Scientist: How does a binder grip a sheet where exposed hydrophobic side chains lie among polar groups and arginines? That is the problem posed by the RCK C-terminal domain of BT_1229, an uncharacterized transporter from Bacteroides thetaiotaomicron.

The target sequence is KEDIDWNAIDSELISQRIVVTRPELNGKKLGSLRLRNHYGINISRVYRSGVQLLATPELILQLGDRLTVVGEAAAIQNVEKVLGN

The starting minibinder is MKLTKKEIFEIAFNEYVRLIKEGEKTDSDEAFFAINQAFNSSLKASGITEEELEKFEEELAEQ

In silico complex, binder last:
Amino acid sequence: KEDIDWNAIDSELISQRIVVTRPELNGKKLGSLRLRNHYGINISRVYRSGVQLLATPELILQLGDRLTVVGEAAAIQNVEKVLGN
Amino acid sequence: MKLTKKEIFEIAFNEYVRLIKEGEKTDSDEAFFAINQAFNSSLKASGITEEELEKFEEELAEQ
Repeated sequence: KEDIDWNAIDSELISQRIVVTRPELNGKKLGSLRLRNHYGINISRVYRSGVQLLATPELILQLGDRLTVVGEAAAIQNVEKVLGN
Repeated sequence: MKLTKKEIFEIAFNEYVRLIKEGEKTDSDEAFFAINQAFNSSLKASGITEEELEKFEEELAEQ
């Protein structure tokens, strides 16, 4: 039934994991990439070696980091090109 | 009636999305960090594991 507020039906935002595989990102600050501003996505969580890290702007990325990215599917596709997959 | 973990995830994710959309005008990394922490904290408080989260997020993407 549709008694629940279906703002989720109107929401086109999804959540997808992207692995940092581009070498030029190793050692860069997450905030320096301006991902929200440039791609319209938000990074909700980061995992490294099975441990959740805080996704602050000061986080220094490493190859192999697993980012959970929230955004519209097309925006996620675009940001995948700059992060790796 | 009790909410399933999937239903709890859906409610939390909808609130997270709402806060992100309201926060777009601030352009503040600290505001978005706080929104992220609220979302992650609500999931952790509900006992949802990382494995369950991955499953729920994959199901969300399939909608």

Colleague: Every structure and outcome here is predicted by a model, with no binding measured. The binder's first helix covers target L13, I14 and V70. Its second hydrogen-bonds to the strand from target N42 to S44, and its third brings glutamates to target R17 and R45. Each mutant is compared with the template, the best design so far.

Scientist: What do N36Q and F39I do in helix 2?

Colleague: The mutant ranks far worse. Binder N36 hydrogen-bonds to target N42 and the I43 backbone, while F39 only grazes target R45. Glutamine may be too long for those bonds, but the mutant has no reliable placement to inspect.

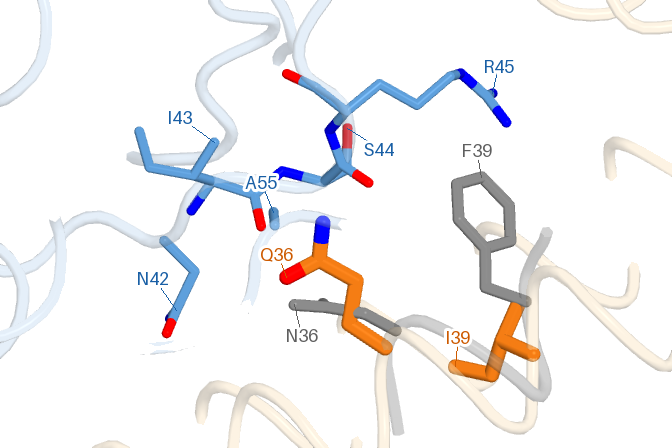
N36Q and F39I near target N42, I43 and R45, with old side chains gray, new ones orange and target residues blue. Throughout, dashed lines are the polar contacts of just the one model drawn; the text goes by what most predictions agree on, which may be fewer bonds.

Scientist: And E57Q with A61N, in helix 3?

Colleague: The modelled interface deteriorates. Q57 loses the salt bridges to target R17 and R45 and a hydrogen bond to S15. Binder N61 gains a bond to the target S15 backbone, apparently too little compensation.

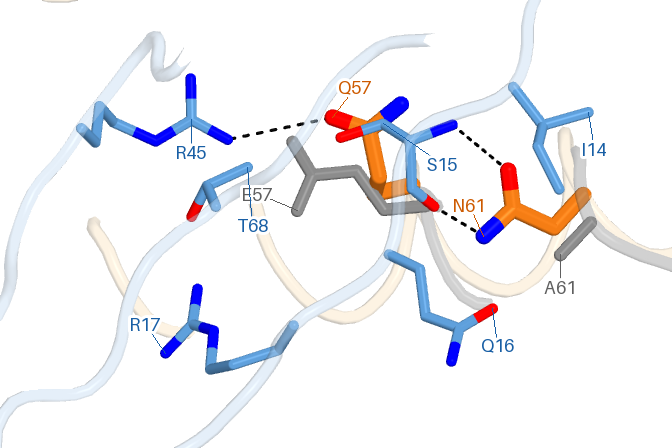
E57Q and A61N beside target S15, R17 and R45.

Scientist: What about V17A and L60Y?

Colleague: This mutant ranks far better and becomes the template. A17 still touches target L13, while Y60 merely brushes target E12, L13 and I14, where L60 rested on I14. That explains little. Elsewhere, binder K21 gains a salt bridge to target E72, and binder E50 to target R45, so an adjusted fit may be responsible.

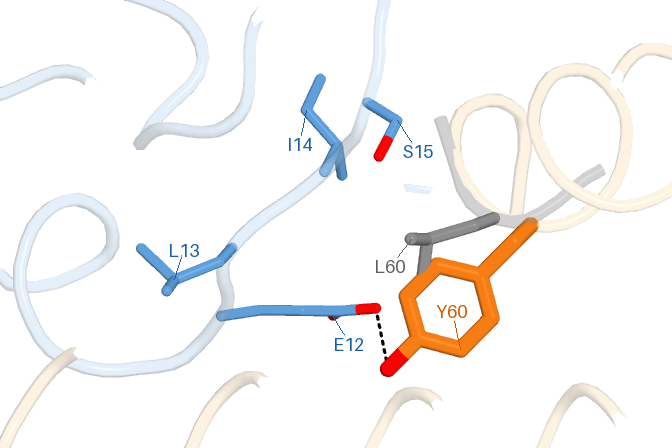
L60Y beside target E12, L13 and I14.

Scientist: How do I20M and Q63K fare?

Colleague: They rank worse. In helix 1, M20 keeps isoleucine's contacts with target L13 and N42 and adds V70. The binder's previously unengaged terminal residue, now K63, pairs with target D10. These gains leave the decline unexplained.

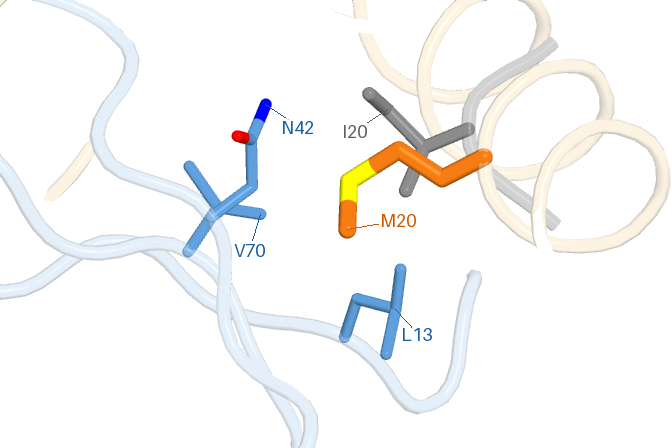
I20M among target L13, N42 and V70.

Scientist: Suppose helix 3 takes L53F and A61S?

Colleague: Binding becomes far less likely, by the model. F53 lies against target R45 as leucine did. S61 trades contact with target I14 for a hydrogen bond to the S15 backbone, and binder E54 loses its backbone bond to target R17. The helix may sit less well.

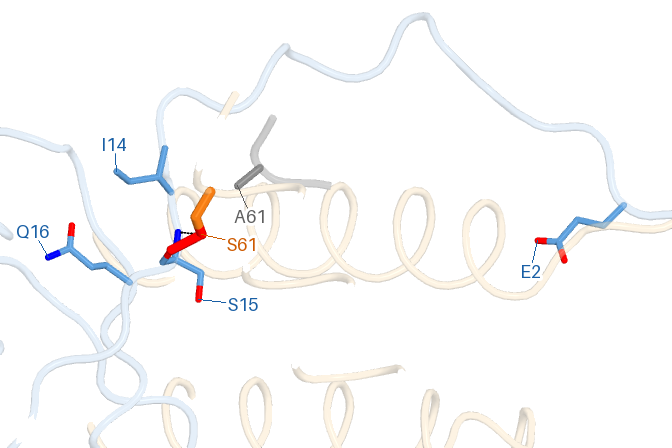
A61S near target I14 and S15.

Scientist: What happens with A17L and K21R in helix 1?

Colleague: The modelled interface improves, and both substitutions join the template. Both positions still touch target L13. R21 keeps the salt bridge to target E72 and adds a hydrogen bond to the S11 backbone. Arginine's broad head can serve several partners, and leucine offers more nonpolar surface, so either could contribute.

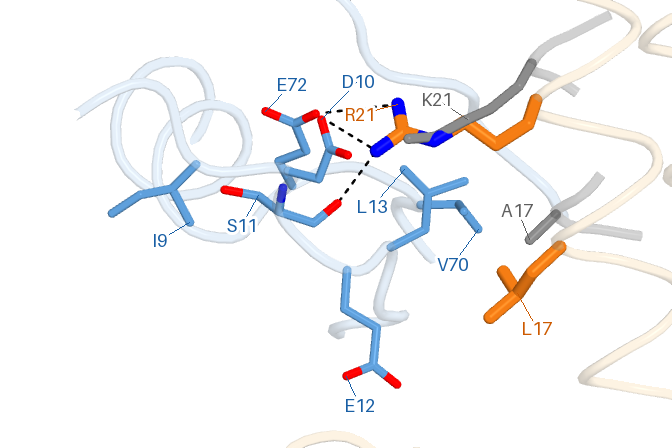
A17L and K21R with target S11, L13 and E72.

Scientist: And L17I with E54W?

Colleague: That ranks far worse. I17 still meets target L13. In helix 3, W54 lies against target R17 and R66, without the backbone bond to the former or salt bridge to the latter. Binder E57 also loses its bridge to target R17, suggesting that packing cannot replace charge pairing here.

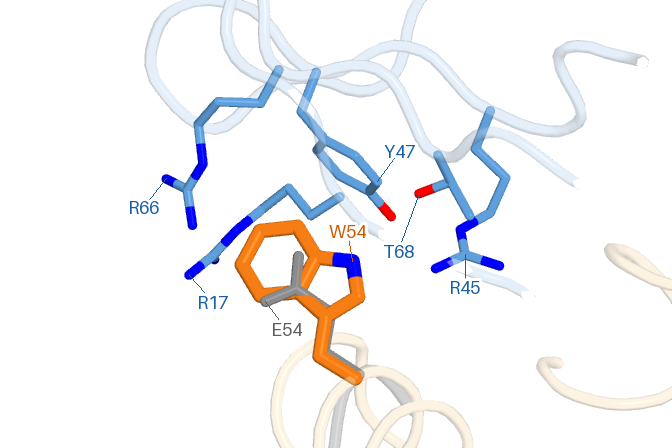
E54W beside target R17 and R66.

Scientist: What do F9Y and D27N give?

Colleague: A far worse rank. Neither residue at binder position 9 steadily touches the target. In the loop after helix 1, N27 reduces a salt bridge with target R36 to a hydrogen bond, and helix 2 loses some packing. The missing charge is a plausible cause, though tyrosine could disturb the binder itself.

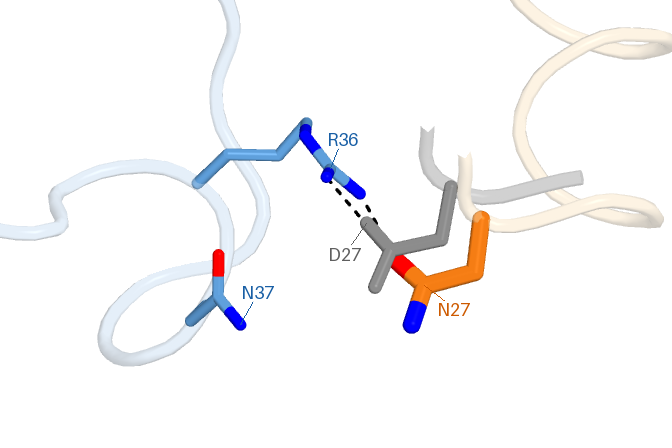
D27N beside target R36 and N37.

Scientist: What if F9Y comes with E24M instead?

Colleague: The modelled interface deteriorates sharply. Y9 remains unengaged. In helix 1, E24 skims target L13, whereas M24 reaches target W6, but binder R21 loses its bridge to target E72. With F9Y never tested alone, the blame stays unassigned.

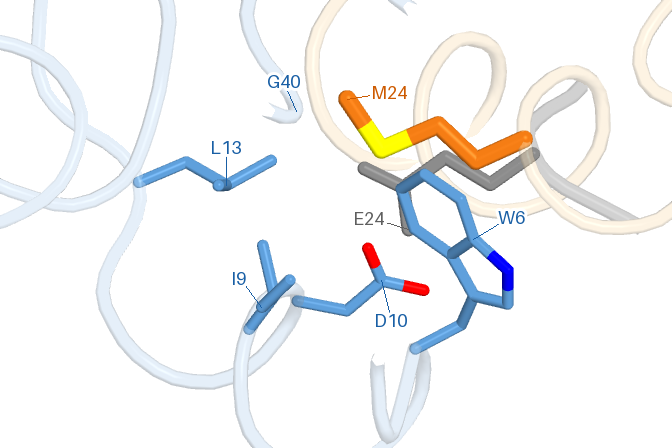
E24M near target W6 and L13.

Scientist: How about E54Q and A61L?

Colleague: This mutant is far less likely to bind, by the model, which cannot place it reliably. Glutamine removes the charge that pairs with target R66, and leucine may crowd the spot where alanine meets target I14.

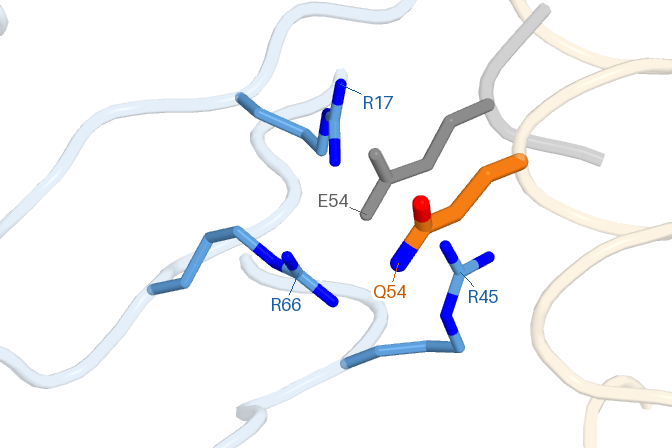
E54Q with target R17, R45 and R66.

Scientist: And Y16R with S28A?

Colleague: It ranks far worse, with no dependable docking. In helix 1, Y16 hydrogen-bonds to target N42 and covers V70, while the binder's loop residue S28 hardly reaches target R36. Arginine probably suits that partly nonpolar patch poorly.

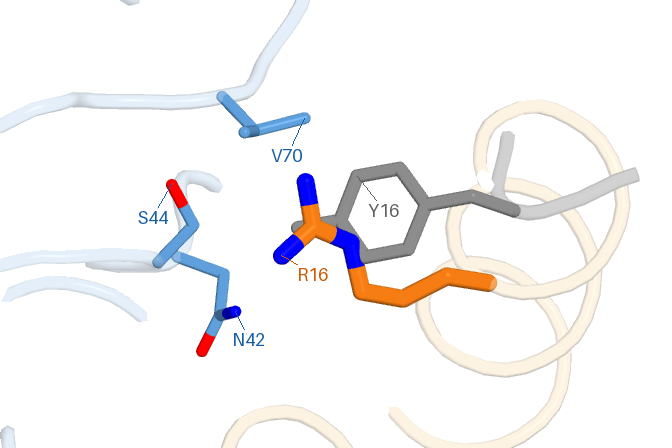
Y16R near target N42, S44 and V70.

Scientist: What comes of neighbouring tryptophans, L53W and E54W?

Colleague: The modelled interface deteriorates badly, leaving the arrangement uncertain. In the template, L53 rests on target R45, and E54 engages target R17 and R66. The rings remove a charge and may be too bulky together.

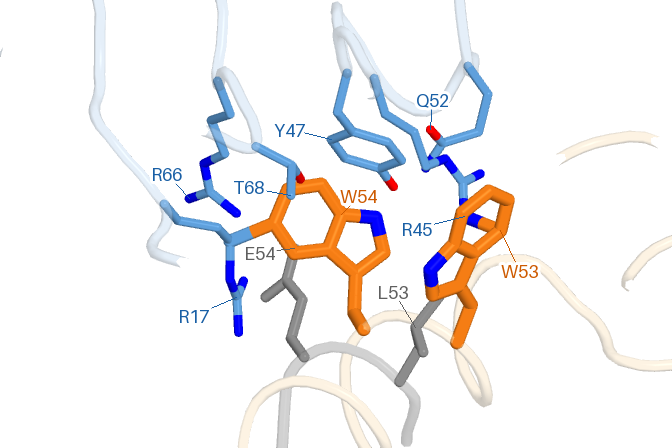
L53W and E54W among target R17, R45 and R66.

Scientist: What about N36D with E57S?

Colleague: They rank far worse, and no convincing complex emerges. Aspartate matches the size of binder N36, but its side chain cannot donate a hydrogen bond to the target strand. Serine lacks the reach and charge that E57 offers target R17 and R45. Either could matter.

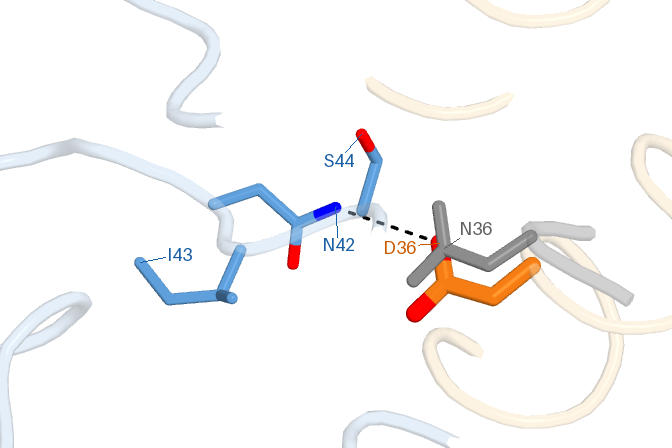
N36D beside target N42, I43 and S44.

Scientist: And K44H with E57R?

Colleague: By the model, binding is much less likely and the geometry unresolved. K44, in helix 2, hydrogen-bonds to target Q52, which histidine may not reach. E57R puts a positive charge where target R17 and R45 would probably repel it.

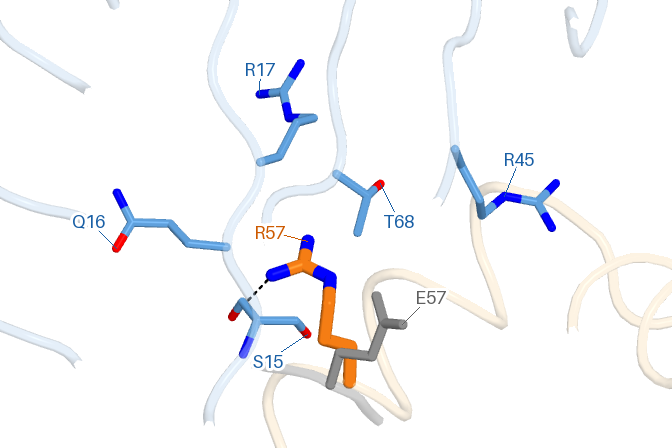
E57R with target S15, R17 and R45.

Scientist: How do Y16T and D27Y compare with the template?

Colleague: They rank far worse, without a trustworthy placement. Threonine is probably too short to span target N42 and V70 as Y16 does, and tyrosine cannot replace D27's salt bridge to target R36.

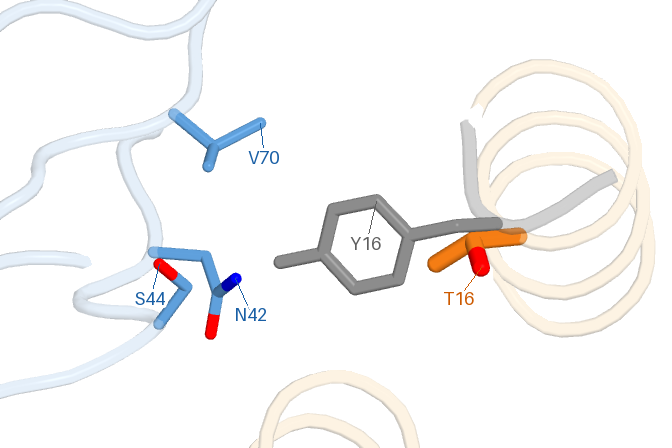
Y16T laid onto the template's pose, near target N42, S44 and V70.

Scientist: What follows from F13N and Y16I?

Colleague: The modelled interface deteriorates severely, and the new contacts cannot be read. Helix 1 gives up the ring lying on target S15 and the one engaging target N42 and V70, which may leave the sheet poorly covered.

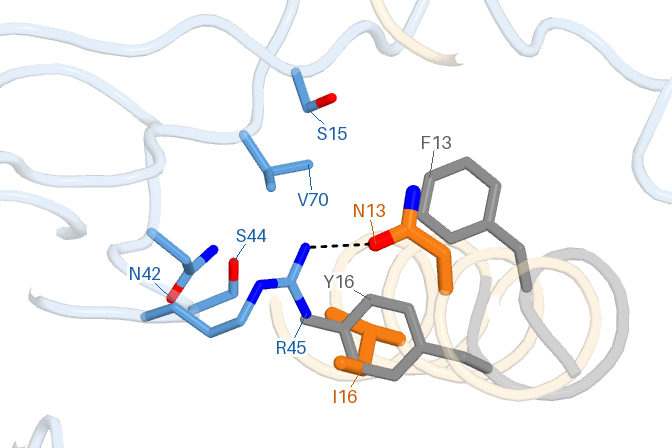
F13N and Y16I near target S15, N42 and V70.

Scientist: And D27N together with E57A?

Colleague: That ranks far worse, and the model finds no settled position for it. The acids facing target R36 on one side and R17 and R45 on the other are gone, plausibly loosening both flanks.

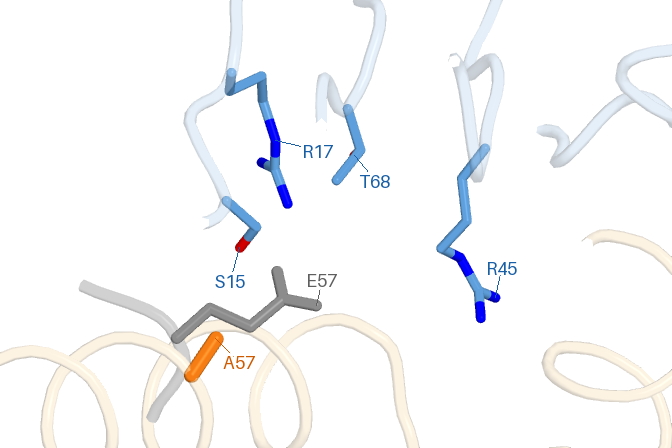
E57A beside target S15, R17 and R45.

Scientist: What about Y16I with E24F?

Colleague: The mutant is far less likely to bind, by the model, and its orientation is uncertain. Isoleucine cannot supply tyrosine's hydrogen bond to target N42. Binder E24 has only marginal contact with target L13, so the phenylalanine's role is unclear.

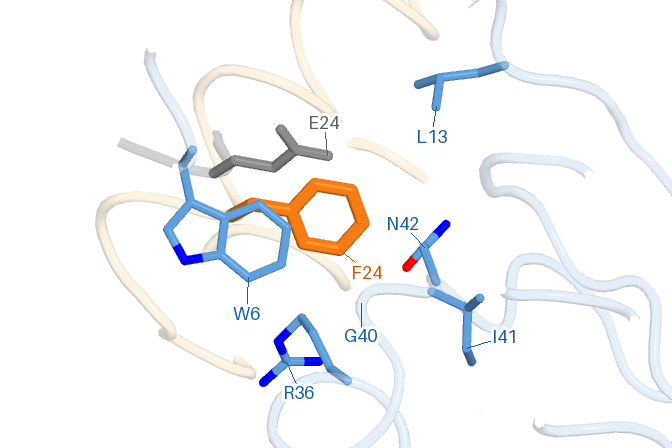
E24F near target W6 and L13.

Scientist: And F32D with E54W?

Colleague: It ranks far worse. In helix 2, D32 gains a salt bridge to target R36 but loses phenylalanine's contact with N42. W54 keeps only packing against target R17, and binder E50 loses its bridge to target R45. The new pairing apparently cannot offset those losses.

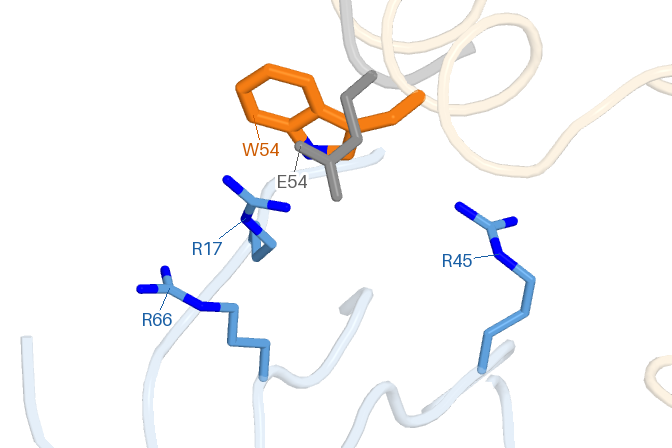
E54W among target R17, R45 and R66.

Scientist: Which design comes out best overall?

Colleague: The one carrying V17L, K21R and L60Y, with position 17 changed by way of alanine. It ranks far better than the start, and its predicted interface is confident. Here Y60 lies against target E12 and I14 and hydrogen-bonds to E12.

Its sequence is MKLTKKEIFEIAFNEYLRLIREGEKTDSDEAFFAINQAFNSSLKASGITEEELEKFEEEYAEQ

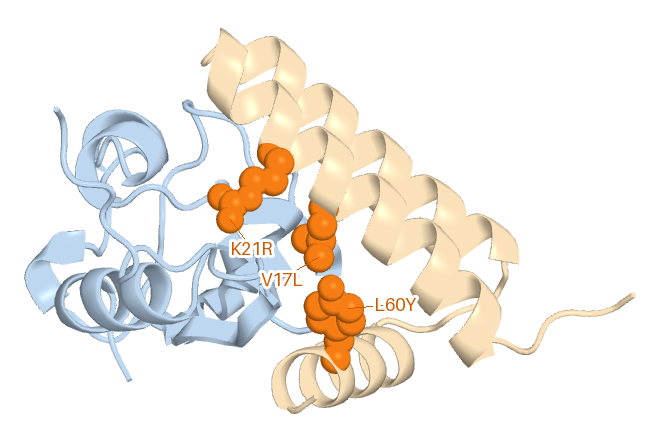
The final complex, with the target pale blue, the binder pale orange and side chains that differ from the start as orange spheres.

Scientist: So what does this target want from a binder?

Colleague: The predictions favor acids facing its arginines: binder D27 and D29 at target R36, and binder E50, E54, E57 and E58 along target R17, R45 and R66. Between them, the binder's short amides, N36 and N40, hydrogen-bond to the strand backbone, while F32 and F33 provide packing.

They also favor aromatic F13 and Y16 over the sheet, with the tyrosine bonding to target N42, and aliphatic L17 and I20 on target L13. At the rim, binder R21 links target S11 and E72, while Y60 and a small A61 cover target I14.

They disfavor neutralizing or reversing the acids at binder positions 27, 54 and 57, replacing Y16 or N36, and putting large rings at 53 or 54. Extra contacts alone do not ensure a better rank. Because the substitutions come in pairs, each single-position preference remains an inference.